# Sequence Changes in a Minibinder Against Methylmalonyl-CoA Epimerase

## Starting design and target

The target was mitochondrial methylmalonyl-CoA epimerase from Protostomia, possibly one domain of the full protein. The binder was an 85-residue minibinder. All structures and binding outcomes reported here were computed; none was measured.

Target sequence: MLGKLNHVAIACSDLDKTAKFYRDLGVKVSETVPLPEHGVYTVFVNFGNTKIELLKPYGDKSPIEGFLKKNKDGGIHHVCIEVPKIEEAMKKVKEMGVRTLTETTKIGAHGKPVVFLHPKDCGGVLVELEQE

Starting binder sequence: GNLVKRLFSYHYEMNSADEEKTRKAVERRVKGLGFEVDSVDAEMLGDHPKVLSVDVYLIRDEEDSEEEIEAIREKIKKVVEEVLQ

Predicted structure:
Amino acid sequence: MLGKLNHVAIACSDLDKTAKFYRDLGVKVSETVPLPEHGVYTVFVNFGNTKIELLKPYGDKSPIEGFLKKNKDGGIHHVCIEVPKIEEAMKKVKEMGVRTLTETTKIGAHGKPVVFLHPKDCGGVLVELEQE
Amino acid sequence: GNLVKRLFSYHYEMNSADEEKTRKAVERRVKGLGFEVDSVDAEMLGDHPKVLSVDVYLIRDEEDSEEEIEAIREKIKKVVEEVLQ
């Protein structure tokens, strides 16, 4: 069982320019927040019904550097979908033959349990499940 | 029986990896074990944690037993771990 689309994460070659683009369109755009533990700077673009999470590498070993090497101008990195009960969702996706990137949940950037699903099992998109 | 592609997939939490060097080394060594390799993919995925995903596609007999498949899985696992040292 899936809940709401929590966010679409975009890896940016130029975070400030991308944030300005959305701000100039009149969308509510947050300040830039460094998340050193996650290896990114983040900006949220809030649409009311969901949000875009803009990401830029923080530090030498950011998880999105490999993505940006392959997608030099940036692009959609992952989507995050809320689930009511993440342990049940993990069991269900594994039964469907979908690989999880970790055996157990981890605490995500929003303080909630999360798990990433393998993109080759999800139509080529990196999917993050997040506990509601 | 028929030949099929079988996937052997491995995930490792780590900060970084050279994807192409890993792919080539795993492919070479798995071929060296005598397996017919369709392809090897190595990709850094995830966000927190970062995860290296290594996928090895072998051409196998559809009739391989579960015991044979698990033996192969362990052999390739050791190769991948040695490459990642």

The positions changed below lie on the binder's three strands, its first helix and the loops between them. The starting design had no reliably modelled placement on the target, so its contacts could not be described. It served as the first parent sequence, and each step was compared with the parent sequence of the moment.

## H11W/D55A

This step replaced His11 on strand 1 with tryptophan and Asp55 on strand 3 with alanine. The pair was disfavored by the calculation, and the parent sequence was kept. One change added a large aromatic ring; the other removed a negative charge. Neither version was placed reliably, so the contacts offered no explanation.

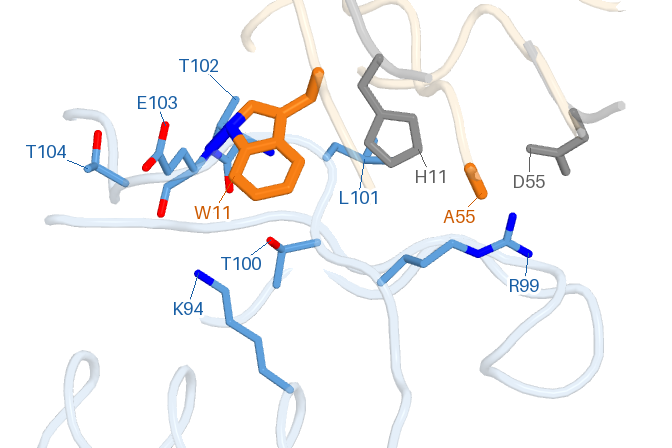
Close-up of H11W/D55A, with the old side chains in gray, the new ones in orange and target residues including Arg99, Thr100, Leu101 and Thr102 in blue. Dashes in these pictures mark polar contacts in a single prediction; only those that persist from model to model count as bonds in the text.

## H11Y/S53Y

Here His11 became tyrosine, as did Ser53 on strand 3. Predicted affinity fell, and the parent sequence stayed in place. Both changes introduced a bulky aromatic ring with a hydroxyl group. With no dependable pose before or after, the cause remained open.

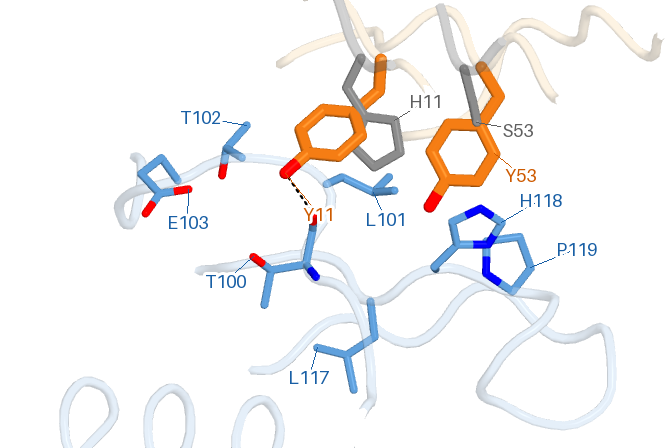
Close-up of H11Y/S53Y, with target residues including Thr100, Leu101, His118 and Pro119.

## E13R/L45Q

Glu13 on strand 1 was changed to arginine and Leu45 on strand 2 to glutamine. The result was inferior by the score and was not carried forward. The first change reversed a charge, and the second exchanged a nonpolar side chain for a polar one. Their effects could not be separated, and no trustworthy contacts were available.

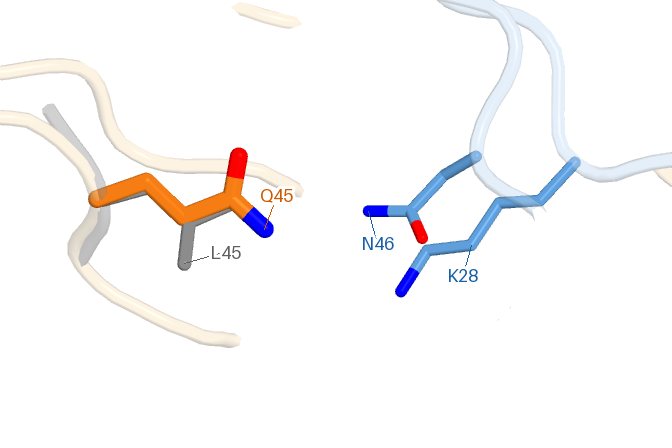
Close-up of L45Q, with the old binder laid onto the new pose and target residues Lys28 and Asn46 drawn.

## L45F

Leu45 was changed alone, to phenylalanine. The modelled interface deteriorated, so leucine was retained. The new side chain was still nonpolar, but larger, flat and aromatic. Because this was a single change, the fall belonged to phenylalanine itself, although the uncertain poses did not show why.

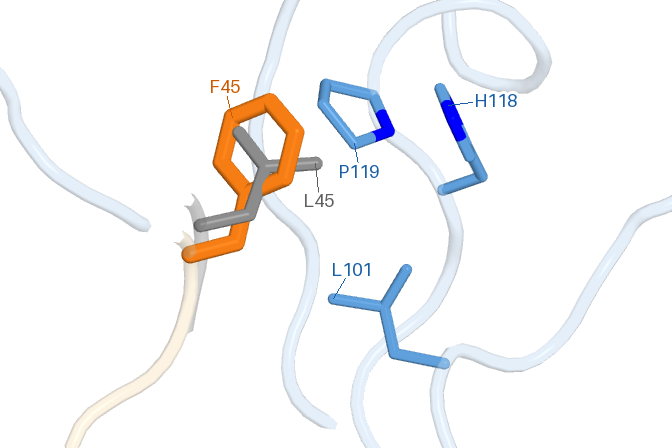
Close-up of L45F, with target residues Leu101, His118 and Pro119.

## L7Q/E43D

Leu7 on strand 1 became glutamine, and Glu43 on strand 2 became aspartate. The double change was expected to be a weaker binder, and the parent sequence was unchanged. Position 7 lost a nonpolar side chain, whereas position 43 kept its negative charge on a shorter one. No contact could be assigned with confidence to either residue.

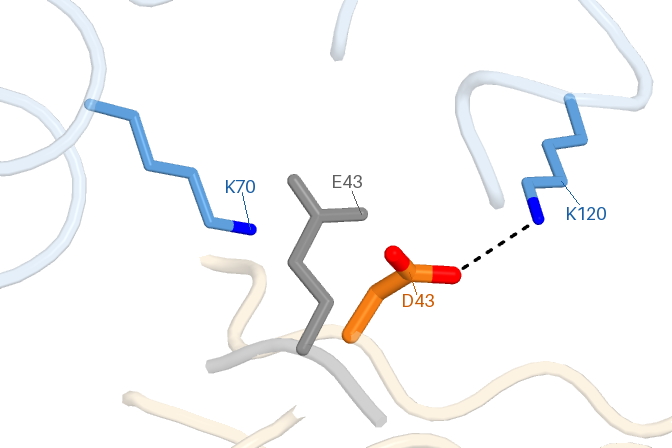
Close-up of E43D, with target residues Lys70 and Lys120.

## D47V/D55F

Two aspartates were replaced: Asp47, in the loop after strand 2, by valine, and Asp55 by phenylalanine. The calculation disfavored the combination, which was dropped. Both changes exchanged a negative charge for a nonpolar group. Which one mattered could not be determined, and the poses were too uncertain to help.

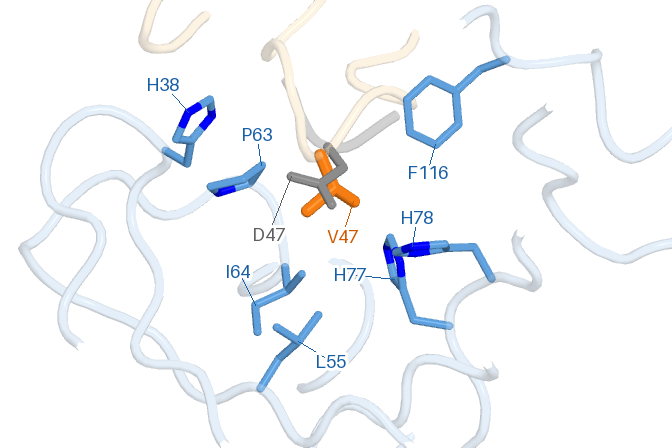
Close-up of D47V, with target residues including Leu55, Pro63, Ile64 and His77.

## H11F

His11 was changed to phenylalanine, with nothing else altered. Predicted affinity was essentially level with that of the parent sequence, which was kept. Phenylalanine is aromatic like histidine but cannot form histidine's side-chain hydrogen bonds. The uncertain poses gave no account of the near-tie.

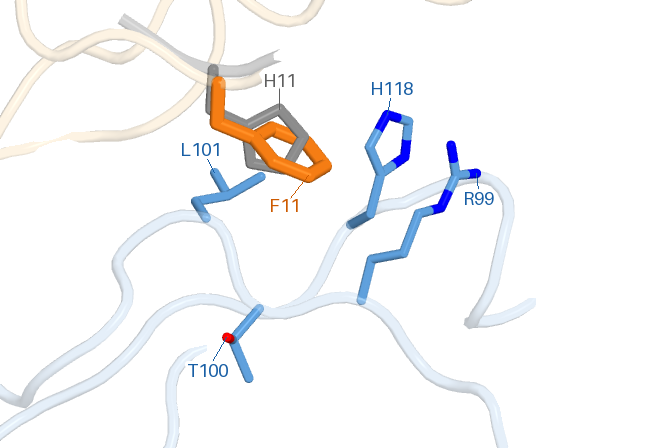
Close-up of H11F, with target residues Arg99, Thr100, Leu101 and His118.

## K50S

Lys50, in the loop leading to strand 3, was changed to serine. The modelled interface improved, and the K50S design became the parent sequence. The earlier lysine had no reliably placed contacts; the new serine made only slight contact with the target's Pro63. Since that contact was so small, the gain may have come from removing a positive charge near a surface that carries several lysines.

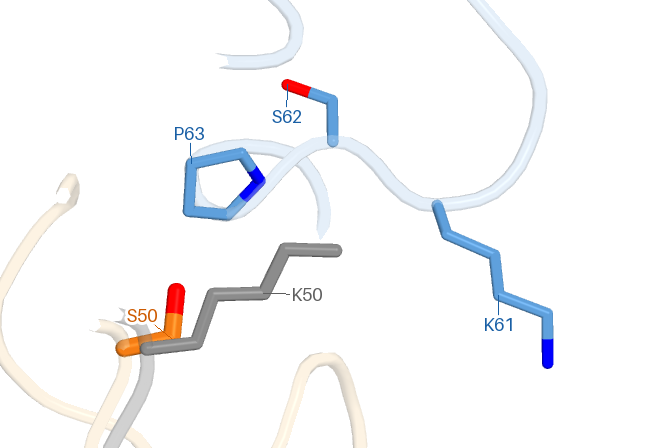
Close-up of K50S, with target residues Lys61, Ser62 and Pro63.

## H11D/S50A

His11 became aspartate, and the newly introduced Ser50 became alanine. The score barely distinguished this design from the parent sequence, which remained in place. In the parent, the His11 side chain hydrogen-bonded to the backbone of the target's Thr100 and lay against Leu101; Asp11 kept only slight contact with both. Ala50 rested more firmly on Pro63 than Ser50 had. Elsewhere, the binder's His48 gained a hydrogen bond to the Ile107 backbone and contact with Gly108. These gains may have offset the losses at position 11.

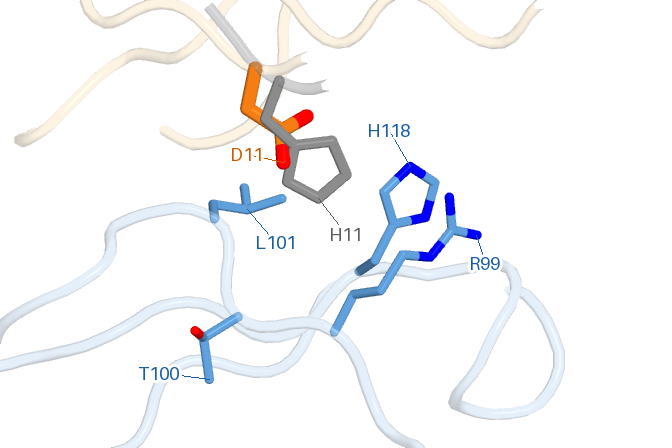
Close-up of H11D, with target residues Arg99, Thr100, Leu101 and His118.

## E13R/V51I

Glu13 was changed to arginine and Val51, on strand 3, to isoleucine. The pair was far inferior by the score, and the parent sequence was retained. Glu13 had formed a salt bridge with the target's Lys106 and contacted Thr102, while Val51 had rested against Leu101. The new pose was unreliable. Arginine would be expected to repel Lys106, a likely contributor, but the step did not isolate it from V51I.

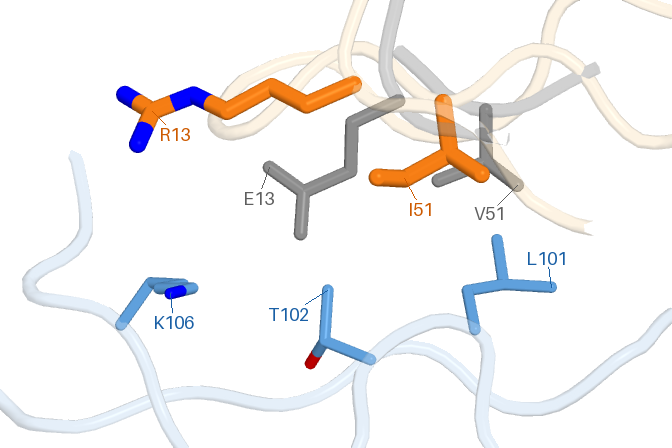
Close-up of E13R/V51I, with target residues Leu101, Thr102 and Lys106.

## E19H

Glu19, on the first helix, was changed to histidine. Predicted affinity fell, and glutamate was kept. Glu19 had formed a salt bridge with the target's Lys70, whereas His19 had no dependable contacts. The likely reason is the lost negative charge, since histidine cannot replace glutamate as a partner for lysine.

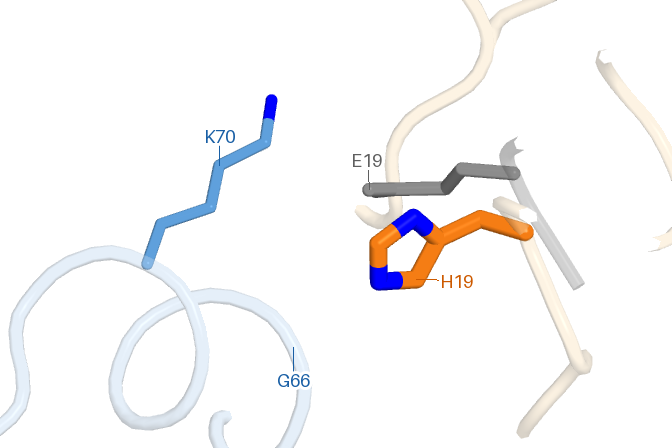
Close-up of E19H, with target residues Gly66 and Lys70.

## N15L

Asn15, in the loop after strand 1, was changed to leucine. The new design was superior by the score and became the parent sequence. Asn15 had only grazed the target's Lys61; Leu15 lay against His38, Lys61 and Pro63. The binder's Met44 also gained contact with Pro63, and His48 with Gly108 and Ala109. A larger nonpolar side chain probably suited this patch better than a polar one.

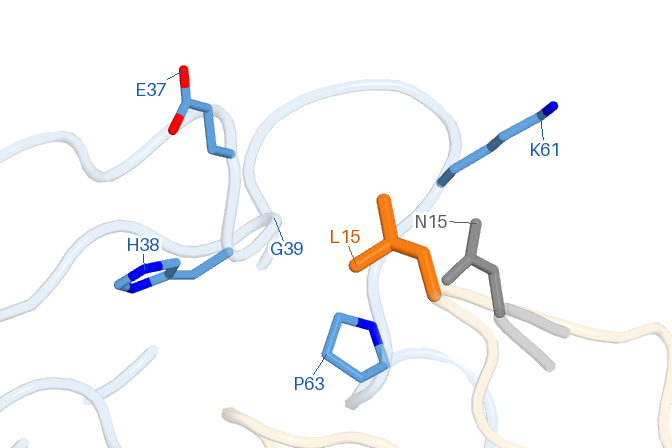
Close-up of N15L, with target residues including His38, Lys61 and Pro63.

## L7A/E43D

Leu7 was changed to alanine and Glu43 to aspartate. The calculation favored the pair, which was carried forward as the parent sequence. Locally little changed: position 7 still made slight contact with the target's Arg99, and position 43 kept its salt bridge with Lys70. Elsewhere, the binder's Asp55 exchanged a salt bridge with Lys120 for contact and a hydrogen bond with His118, Tyr57 gained a hydrogen bond to Arg99, and Leu45 lost contact with His118. The gain may reflect this rearrangement, but it could not be credited to either change alone.

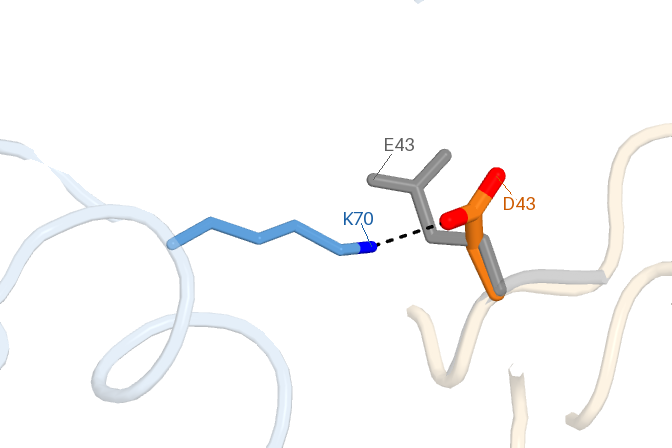
Close-up of E43D, with target residue Lys70.

## H11S

His11 was changed to serine. This was expected to be a weaker binder, and histidine stayed. The hydrogen bond to the Thr100 backbone gave way to one with the Leu101 backbone, and the packing against Leu101 disappeared. Serine was probably too small to fill the space histidine had occupied.

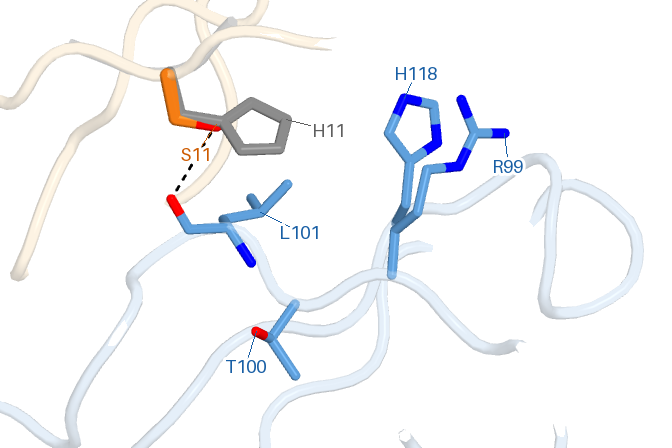
Close-up of H11S, with target residues Arg99, Thr100, Leu101 and His118.

## D41P/G46V

Asp41 on strand 2 was changed to proline, and Gly46, in the following loop, to valine. The modelled interface deteriorated sharply, and the parent sequence was kept. Asp41 had formed a salt bridge with the target's Lys120; Gly46 had lightly touched Pro63, His77, Phe116 and Leu126. No reliable pose remained. Losing the charge opposite Lys120 may have contributed, but the separate effects were unresolved.

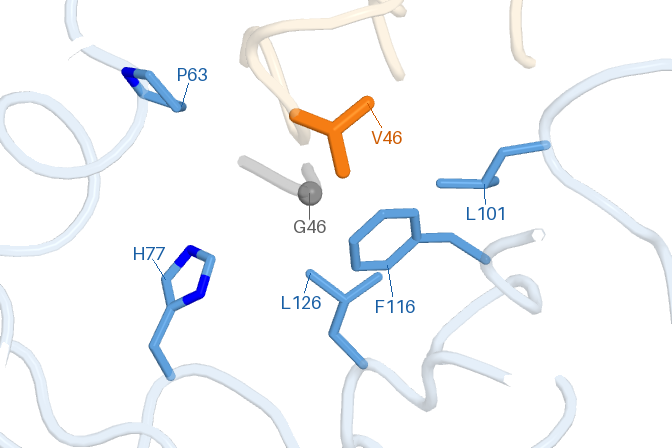
Close-up of G46V, with target residues Pro63, His77, Leu101, Phe116 and Leu126.

## D41N/L45R

Asp41 became asparagine and Leu45 became arginine. Predicted affinity fell steeply, so neither change was retained. Asn41 only grazed Lys120, without the salt bridge aspartate had made. Arg45 still contacted Leu101, Pro119 and Leu126, as leucine had. The neutral asparagine's inability to pair with Lys120 offers a plausible partial explanation, though the arginine could also have been costly.

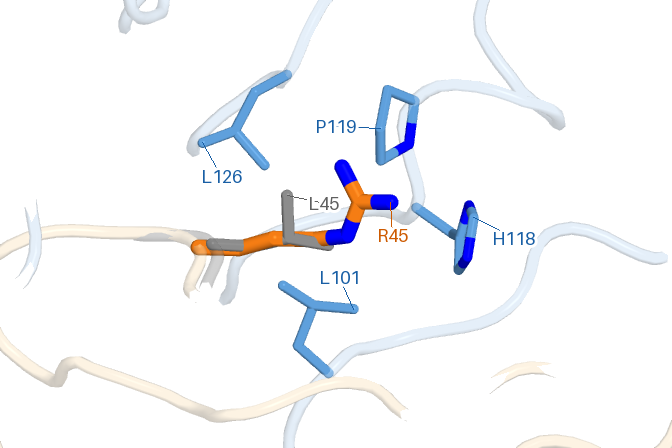
Close-up of L45R, with target residues Leu101, His118, Pro119 and Leu126.

## L45M/D47I

Leu45 was changed to methionine and Asp47 to isoleucine. The pair was favored by the calculation and became the parent sequence. Met45 kept the contacts with Leu101, Pro119 and Leu126 and added His118. Asp47 had sat near two target residues of like charge, Glu53 and Glu128; Ile47 instead lay against Val40, Leu55, Ile64 and His77. Leu15 lost its contact with Pro63. Replacing an ill-placed charge with a nonpolar side chain probably helped, but the contribution of methionine was not isolated.

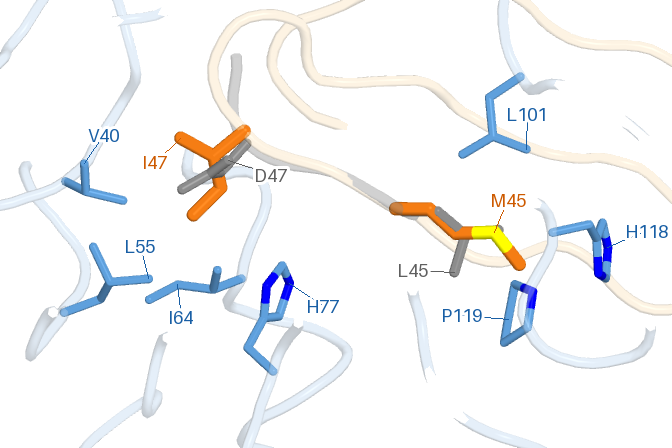
Close-up of L45M/D47I, with target residues including Val40, Leu55, Ile64, His77 and His118.

## H11T/S16E

His11 was changed to threonine and Ser16, in the loop after strand 1, to glutamate. The design was strongly disfavored by the calculation, leaving the parent sequence in place. Thr11 still contacted Leu101 but hydrogen-bonded to its backbone instead of that of Thr100. Glu16 touched Lys61 less than serine had. Ile47 gained contact with Pro63 and Phe116, and Pro49 with Thr102, while Leu15 lost His38, Met44 lost Pro63 and Met45 lost Leu126. This mixed exchange did not clearly explain so large a fall.

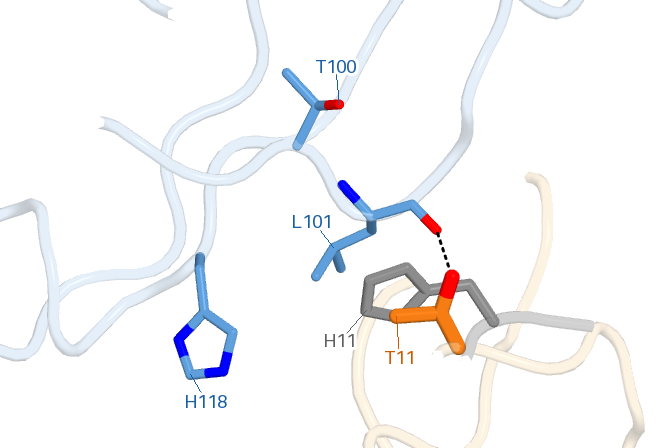
Close-up of H11T, with target residues Thr100, Leu101 and His118.

## The final sequence

The overall best was the L45M/D47I design, which also carried K50S, N15L and L7A/E43D. It was far superior to the starting design by the score, and its modelled interface was confident.

Final binder sequence: GNLVKRAFSYHYEMLSADEEKTRKAVERRVKGLGFEVDSVDADMMGIHPSVLSVDVYLIRDEEDSEEEIEAIREKIKKVVEEVLQ

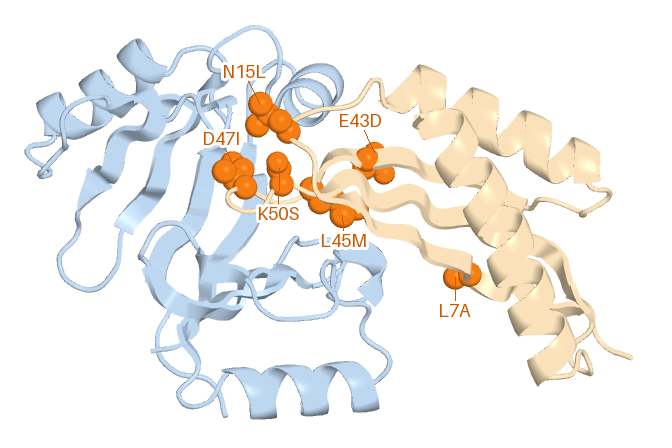
The whole final complex, with the target in pale blue, the binder in pale orange and the side chains that differ from the start as orange spheres.

## What this target wants from a binder

The predictions favored acidic side chains opposite the target's lysines: Glu13 for Lys106, Glu19 and Asp43 for Lys70, and Asp41 for Lys120. Only the loss at position 19 was tested alone; the others were tested in pairs. Asp55, which in the final model bonded to Arg99 and His118, also looked worth keeping, though its replacements were never isolated.

Nonpolar side chains were favored at position 15, facing His38 and Lys61, and probably at 47, facing Val40, Leu55, Ile64 and His77. The evidence at 47 was mixed, because valine had failed alongside D55F. Position 45 accepted methionine within a favorable pair, but phenylalanine alone was disfavored, so being nonpolar was not enough.

His11 combined a hydrogen bond to the Thr100 backbone with packing on Leu101, and no replacement improved on it. At position 50, a small side chain was preferred to lysine. The predictions advise against positive charge there and, less certainly, at 13 and 45, and against acidic groups near Glu53 and Glu128.